# A nanobody on the helical face of a Panacea domain protein

A tryptophan stands among the aromatic and aliphatic side chains of this helical site, which has an acidic stretch along one edge. The target is a Panacea domain-containing protein from Rhodopseudomonas, and the binder is a nanobody. Every structure and binding effect here is computed, not measured.

Target sequence: MTTFSTAPYDAREIANYLLDYADRKRLDLTQISLLKLIYFCHGWYLVYKERPLIKNEFEAWENGPVVRVVRDAFKHHGKFKIDTRASKFDLLTGEVLAVRPNLLPDDGKFVEEIFDLYQGFGPWDLRDLTHDEGSPWAKLWNSEEVIARFGMRIRDEEIRAHFSLKGIRNSV

Starting nanobody: QVQLQESGGGLVQAGGSLRLSCAASGSDISNYLVGWYRQAPGKQREFVAISSSVTTLYAGSVKGRFTISRDNAKNTVYLQMNSLEPEDTAVYYCNVIGGRSNYWGQGTQVTVSA

Backbone model:
């Protein structure tokens, strides 16, 4: 009998799911692409399901929203493609265990749809989308009221509002 | 640099259909995200559809009735709207995104009468 994980998921489960899907599509992901795709999956899920996709928090970093557990899992790849999978430390056994994605089928399909939506963008294009004027990241990063902006939490409410409105008018 | 011109809006009876067009000029938008948003009187703008070259997402309220498409040769985005309801009455905005560039059209009015 198969027991599925349910939302909100550990972000490393979503990361490994996205990496597995990318491999099936013969596409490479860097850590910047992976982190931003997780953010986009989470943002659209908030709009569609009105619930968080991942249980982890996003933080505002220089290159956009980051989930620390995912960043830490893949930081050693630097700018190169990811060819490993995220693991967890099991406090009871002291072992490092593989994180095996087992998303609900509908959630897996959703994550794949978001991947497909953004697959034509390179990592820096994905980063730039998160920097869009009025985005949750931009509100924190560019705020004169925020003194220590690196690592500040990006609230799900702000993410959901942004994805519901999707962009701000820039034309004259 | 990208200019967007919507067309195809108008007055239609409930149950009817309209096809909105959004012609882009200034740059090739083949690799951009394209989308449609709408704003009804007294409400905030809401997502309708967004598409890449590979896949498309729809708002739940329009799924099954609306279809976004594009013709890259004409540099144009479409929204086919079927089975229209009075609640679909709104100004519809075309949106095109590539990198940090976020372009909006001026909007086209769609009015669905009972």
């Amino acid at each position: 009998m198969t027991t599925f994980s349910t939302a909100p998921y550990d972000a490393r489960e979503i990361a490994n799911y996205l990496l597995d899907y990318a491999d099936r599509k013969r596409l490479d992901l860097t850590q910047i692409s992976l982190l931003k795709l997780i953010y986009f999956c989470h943002g659209w899920y908030l709009v569609y399901k009105e619930r968080p996709l991942i249980k982890n928090e996003f933080e505002a970093w220089e290159n956009g929203p980051v989930v620390r557990v995912v960043r830490d899992a893949f930081k050693h790849h630097g700018k190169f493609k990811i060819d490993t999978r995220a693991s967890k430390f099991d406090l009871l056994t002291g072992e490092v265990l593989a994180v095996r994605p087992n998303l609900l089928p509908d959630d897996g399909k959703f994550v794949e749809e978001i991947f497909d939506l953004y697959q034509g963008f390179g990592p820096w294009d994905l980063r730039d989308l998160t920097h869009d004027e009025g985005s949750p990241w931009a509100k924190l990063w560019n705020s004169e009221e925020v003194i220590a902006r690196f690592g500040m939490r990006i609230r799900d409410e702000e993410i959901r509002a942004h994805f519901s409105l999707k962009g701000i008018r820039n034309s004259v | 640099q990208v200019q967007l011109q919507e067309s195809g809006g108008g007055l239609v009876q409930a149950g009817g259909s309209l096809r909105l067009s959004c012609a882009a000029s200034g740059s090739d938008i083949s690799n951009y995200l394209v989308g449609w948003y709408r704003q009804a009187p007294g409400k905030q703008r809401e997502f309708v559809a967004i598409s890449s070259s590979v896949t498309t997402l729809y708002a739940g309220s329009v799924k099954g009735r609306f279809t976004i498409s594009r013709d890259n040769a004409k540099n144009t985005v479409y929204l086919q709207m079927n089975s229209l309801e009075p609640e679909d009455t709104a100004v519809y905005y075309c949106n095109v995104i590539g990198g940090r560039s976020n372009y909006w059209g001026q909007g086209t009015q769609v009015t669905v009468s009972a």

Numbering runs sequentially along each chain, not by an antibody scheme. Each round mutates the nanobody's parent sequence, the best design so far, and is compared with it.

## The hydrophobic face and its borders

In round 1, L57→I tentatively reduces predicted binding. The CDR2 leucine rests on target W44 and L117, while isoleucine trades both for Y48. Branching closer to the backbone may put the tryptophan out of reach.

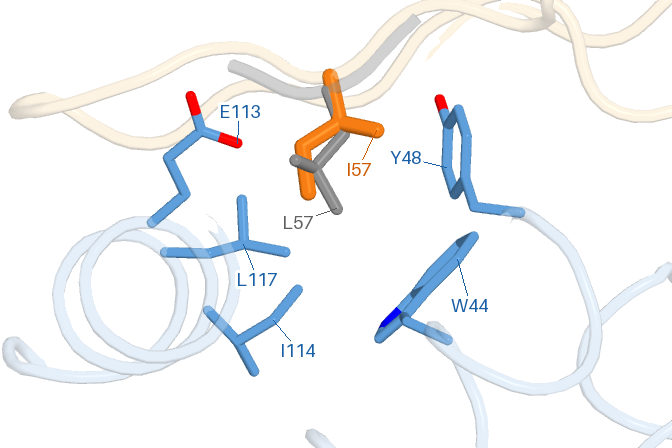
L57→I near target W44, Y48 and L117, with the old side chain gray, the new one orange and target residues blue. Here and below, any dashes link polar atoms that lie close in one sampled model; only those that persist from model to model count as bonds in the text.

Round 2 brings G99→N in CDR3, which seems, as modelled, to bind less strongly than the parent. Glycine only brushes target F121, D125 and L129, and asparagine only brushes D125 and D128. The loop probably gives up glycine's flexibility for little return.

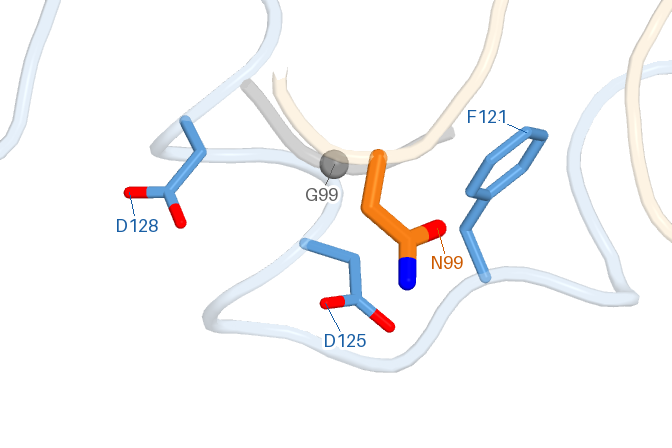
G99→N beside target F121, D125 and D128.

With L33→F and A59→S in round 3, predicted binding is much weaker. In the parent, CDR1's L33 nestles against target L117, Y118 and F121, while binder A59 grazes Y48. The variant has no reliable pose. Crowding at 33 is plausible, but either mutation could be responsible.

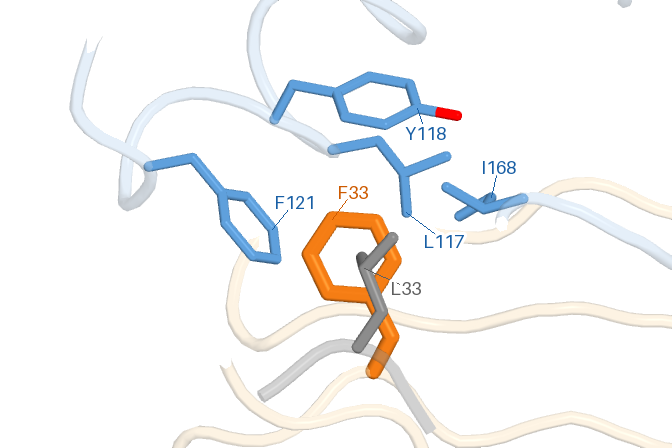
L33→F among target L117, Y118 and F121.

In round 4, T55→G is expected to strengthen binding. Threonine lies against target D116 and L117, which glycine hardly reaches. The contacts do not explain the gain, though a freer backbone may help CDR2 settle. This becomes the parent sequence.

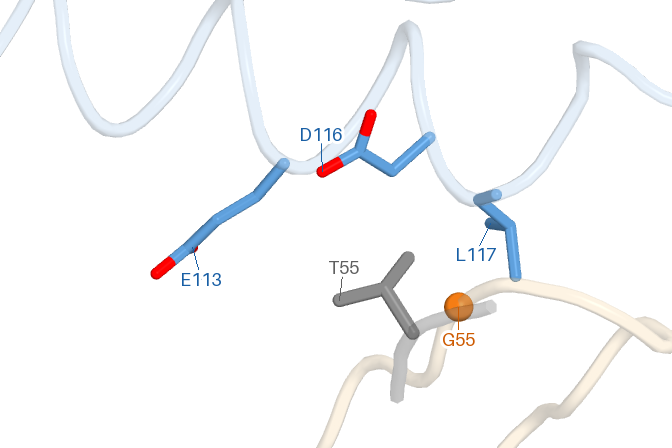
T55→G next to target D116 and L117.

## From the aromatic patch to the acidic edge

Round 5 pairs L57→Y with R100→K, a strongly affinity-reducing change in the prediction. Binder L57 now touches target W44, Y48, I114 and L117, and binder R100 forms a salt bridge with D128 despite nearby R127. No dependable complex emerges, so I cannot separate the added hydroxyl from the lost guanidinium.

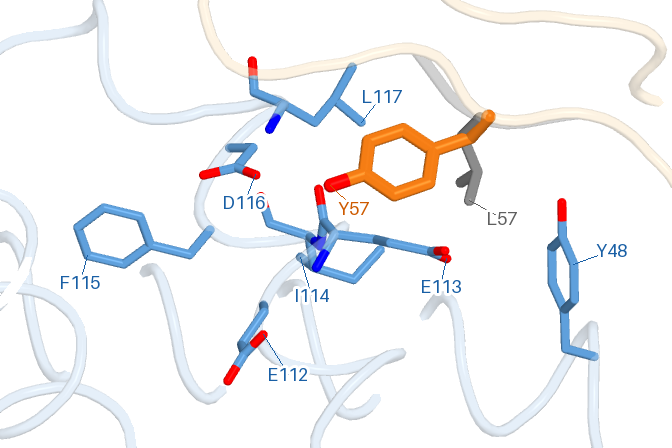
L57→Y laid onto the parent's pose, near target Y48, I114 and L117.

Round 6, L33→F with Y58→I, is a large predicted regression. The variant cannot be placed with confidence. Binder Y58 hydrogen-bonds to target Y48 through its backbone, which isoleucine could also do in principle. Suspicion falls again on phenylalanine at 33, without proof.

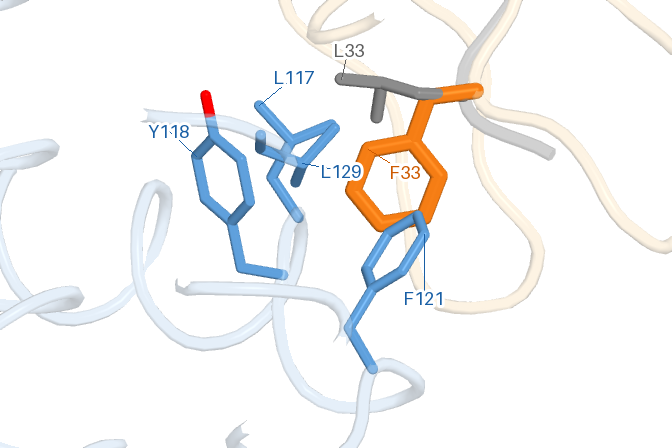
L33→F laid onto the parent's pose, among target L117, Y118, F121 and L129.

Computed binding after G99→A and R100→S, in round 7, is tentatively reduced. Alanine makes only glancing contact, and serine gives up the salt bridge to target D128. Binder N102 also loses its hydrogen bond to D132, while binder K63 approaches the like-charged target K109. A loosened hold on the acidic edge is a likely cause.

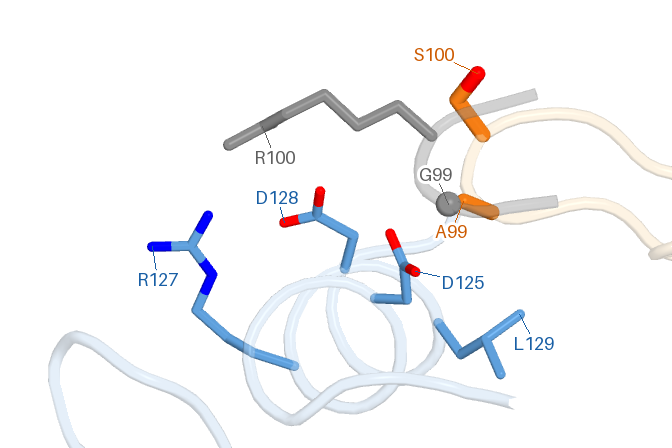
G99→A and R100→S near target D125, R127, D128 and L129.

The G99→R variant of round 8 is predicted to bind less strongly than the parent. The arginine gains a salt bridge to target D125, but binder R100 stops packing against D128 and the N102 bond to target D132 disappears. Even a complementary side chain here seems to unsettle its neighbors.

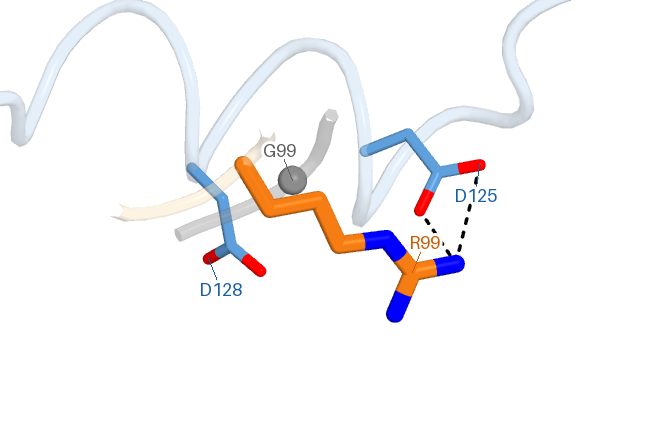
G99→R beside target D125 and D128.

## The CDR2 turn and its neighbors

With G55→P in round 9, the modelled binder appears to hold far less tightly. Glycine skims target D116 and L117, whereas the proline variant finds no convincing placement. Proline's ring restricts the backbone, consistent with a turn that needs freedom.

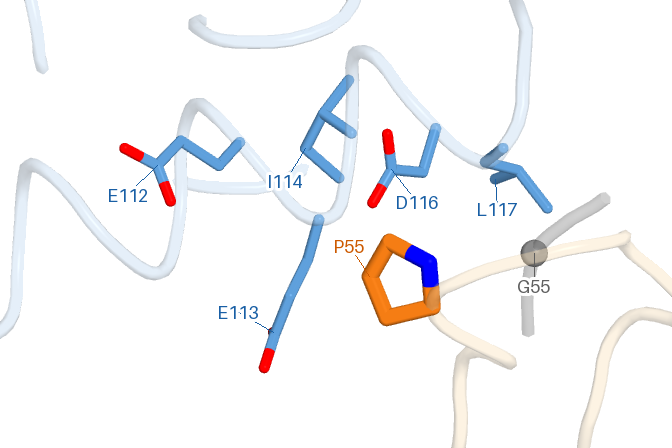
G55→P laid onto the parent's pose, near target D116 and L117.

In round 10, V54→I is expected to make binding much weaker. Valine contacts target D116 and Q119, and isoleucine keeps only Q119. That modest change does not account for so large a drop.

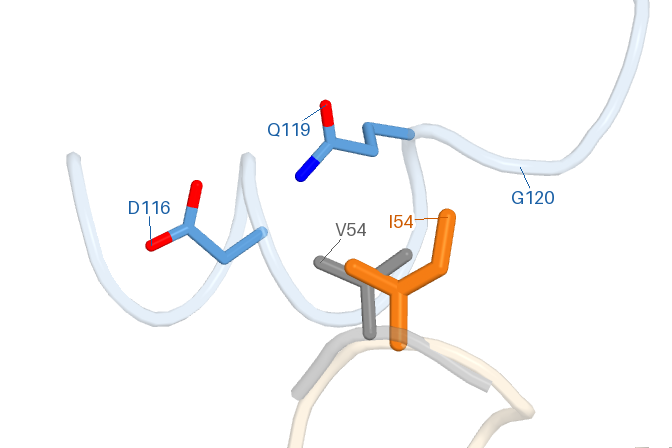
V54→I beside target D116, Q119 and G120.

Round 11 tests S51→F, which sharply lowers predicted affinity. The serine scarcely touches target L117, and the variant's binding mode is unresolved. A bulky ring may distort CDR2 between binder I50 and S52, both of which contact the target in the starting design.

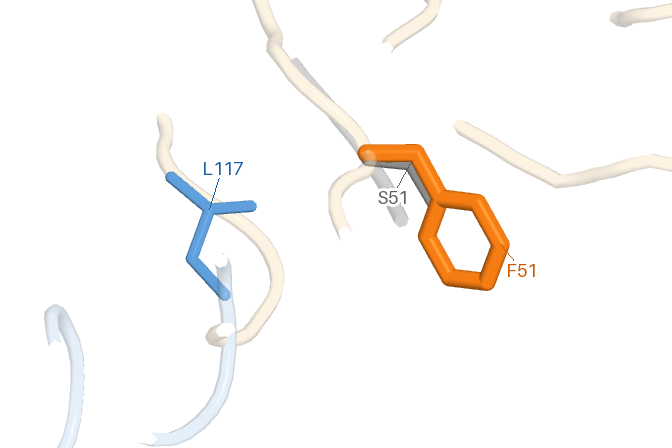
S51→F laid onto the parent's pose, near target L117.

Round 12 combines L33→Q and L57→Y for a steep computed regression. Both leucines sit on hydrophobic surface, sharing target L117, and both replacements bring in polar groups. That mismatch could explain why no trustworthy pose results, though the share of each is unknown.

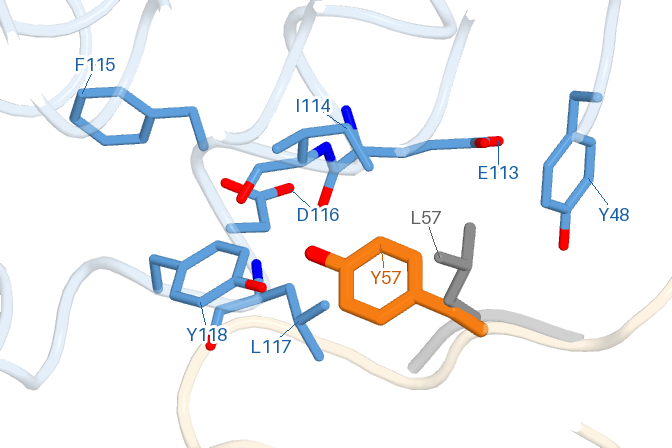
L57→Y laid onto the parent's pose, near target Y48, I114 and L117.

Predicted binding after V54→H and S101→K, in round 13, is tentatively improved. Histidine keeps target Q119 and lets go of D116, just as isoleucine does, and binder position 101 makes no lasting contact either way. Elsewhere, binder L33 exchanges target Y118 for L129, binder R100 reaches H131, and binder W104 meets I168. The benefit may come from this reseating, with neither mutation isolated. Both enter the parent sequence.

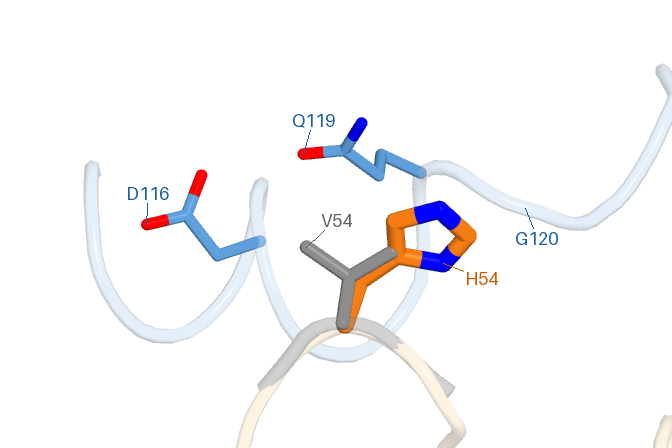
V54→H beside target D116, Q119 and G120.

## Around target L117 and L129

The L33→M variant of round 14 seems, in the model, to bind far less strongly. Methionine keeps target L117 and F121 and recovers Y118, but drops L129, and binder W104 leaves I168. These shifts only partly explain the loss; leucine's compact, branched shape may fit better than a flexible chain.

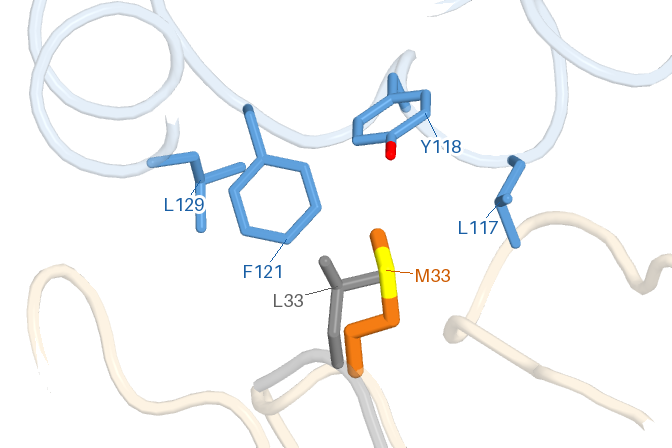
L33→M among target L117, Y118, F121 and L129.

With H54→Y and Y58→I in round 15, the binder is predicted to hold much less tightly. The parent has binder H54 against target Q119 and the binder Y58 backbone bonded to Y48, but the variant yields no credible complex. Y58→I recurs from round 6, so it may contribute to both losses, as may the larger ring at 54 here.

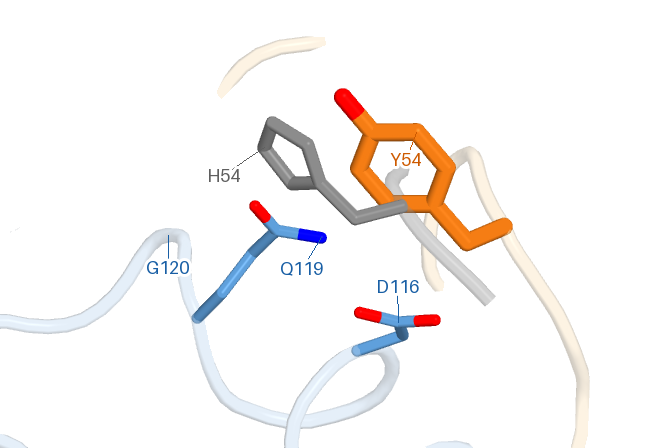
H54→Y near target D116, Q119 and G120.

In round 16, L57→I with N102→I is expected to leave binding about the same. At 57, isoleucine keeps target I114 and swaps W44 for L117; at 102, the hydrogen bond to D132 goes. Binder F47 and Y58 lose target Y48 and binder R45 loses I168, while binder L33 regains Y118. The contacts do not show why this balances out, and the parent stays.

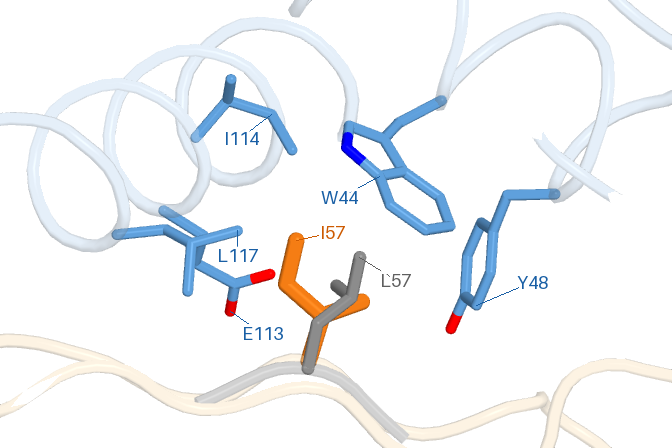
L57→I near target W44, Y48, I114 and L117.

Round 17 makes L57→F and I97→E, a predicted affinity-enhancing change. Phenylalanine retains target W44 and I114 and adds Y48 and F110, as suits an aromatic patch. In CDR3, glutamate turns simple packing against target K166 into a salt bridge and touches L129, although it lies near the like-charged D132.

Binder L33 regains target Y118, binder Q44 replaces Y37 against L165, and binder F47 and Y58 release Y48. Either mutation could supply the gain, and both are carried forward.

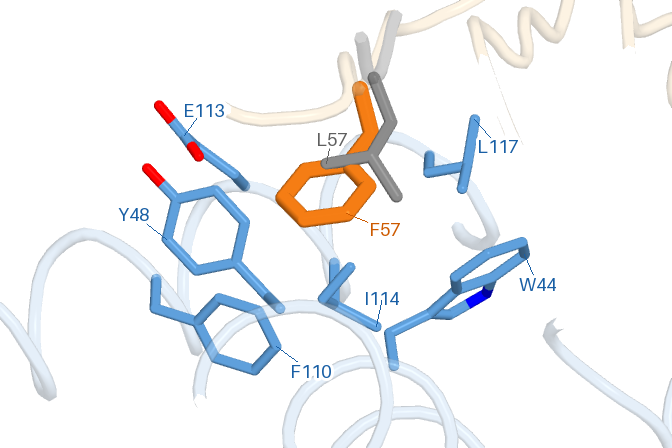
L57→F among target W44, Y48, F110 and I114.

Round 18, L33→A with T56→D, is a major predicted step back. Alanine is too short to match leucine's spread across target L117, Y118, F121 and L129, and aspartate puts charge where threonine grazes L117. Either could explain why the complex cannot be modelled reliably.

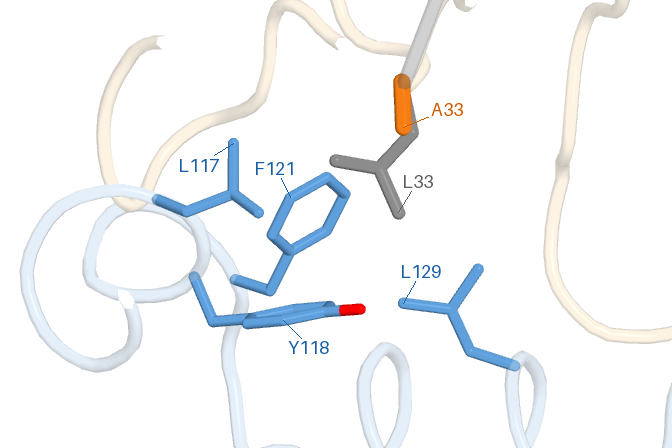
L33→A laid onto the parent's pose, among target L117, Y118, F121 and L129.

## What the target wants

The best design comes from round 17 and carries V54→H, T55→G, L57→F, I97→E and S101→K. It is predicted to bind far better than the start, through a confidently modelled interface.

Final nanobody: QVQLQESGGGLVQAGGSLRLSCAASGSDISNYLVGWYRQAPGKQREFVAISSSHGTFYAGSVKGRFTISRDNAKNTVYLQMNSLEPEDTAVYYCNVEGGRKNYWGQGTQVTVSA

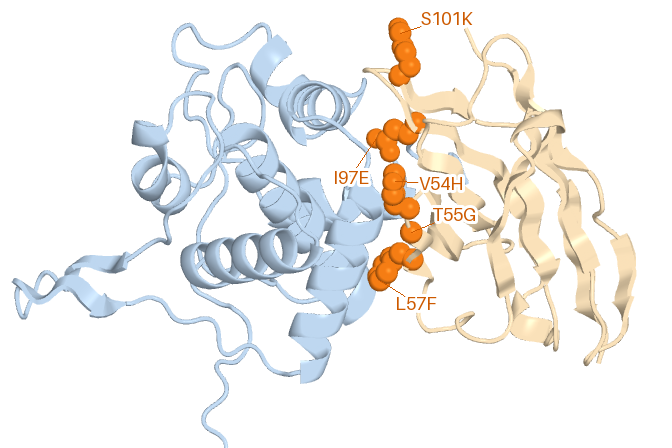
The whole final complex, with the target pale blue, the binder pale orange and side chains that differ from the start as orange spheres.

The predictions favor a hydrophobic center: leucine at binder 33 against target L117, Y118, F121 and L129, and phenylalanine at 57 against W44, Y48, F110 and I114. Binder F47 and I50 also cover target W44, while binder S52 hydrogen-bonds to the L117 backbone.

At the rim they favor complementary polar groups, with binder R100 on target D128, binder E97 on K166, binder K63 on E113 and binder N102 on D132. Binder H54 rests on target Q119. Support for binder H54, F57, E97 and K101 comes only from paired mutations.

In the binder's loops, the predictions favor glycine at 55 and 99 and a small residue at 51. They argue against replacing L33, and against isoleucine at 54 or proline at 55. Tyrosine at 57 and isoleucine at 58 also look risky, though neither is tested alone.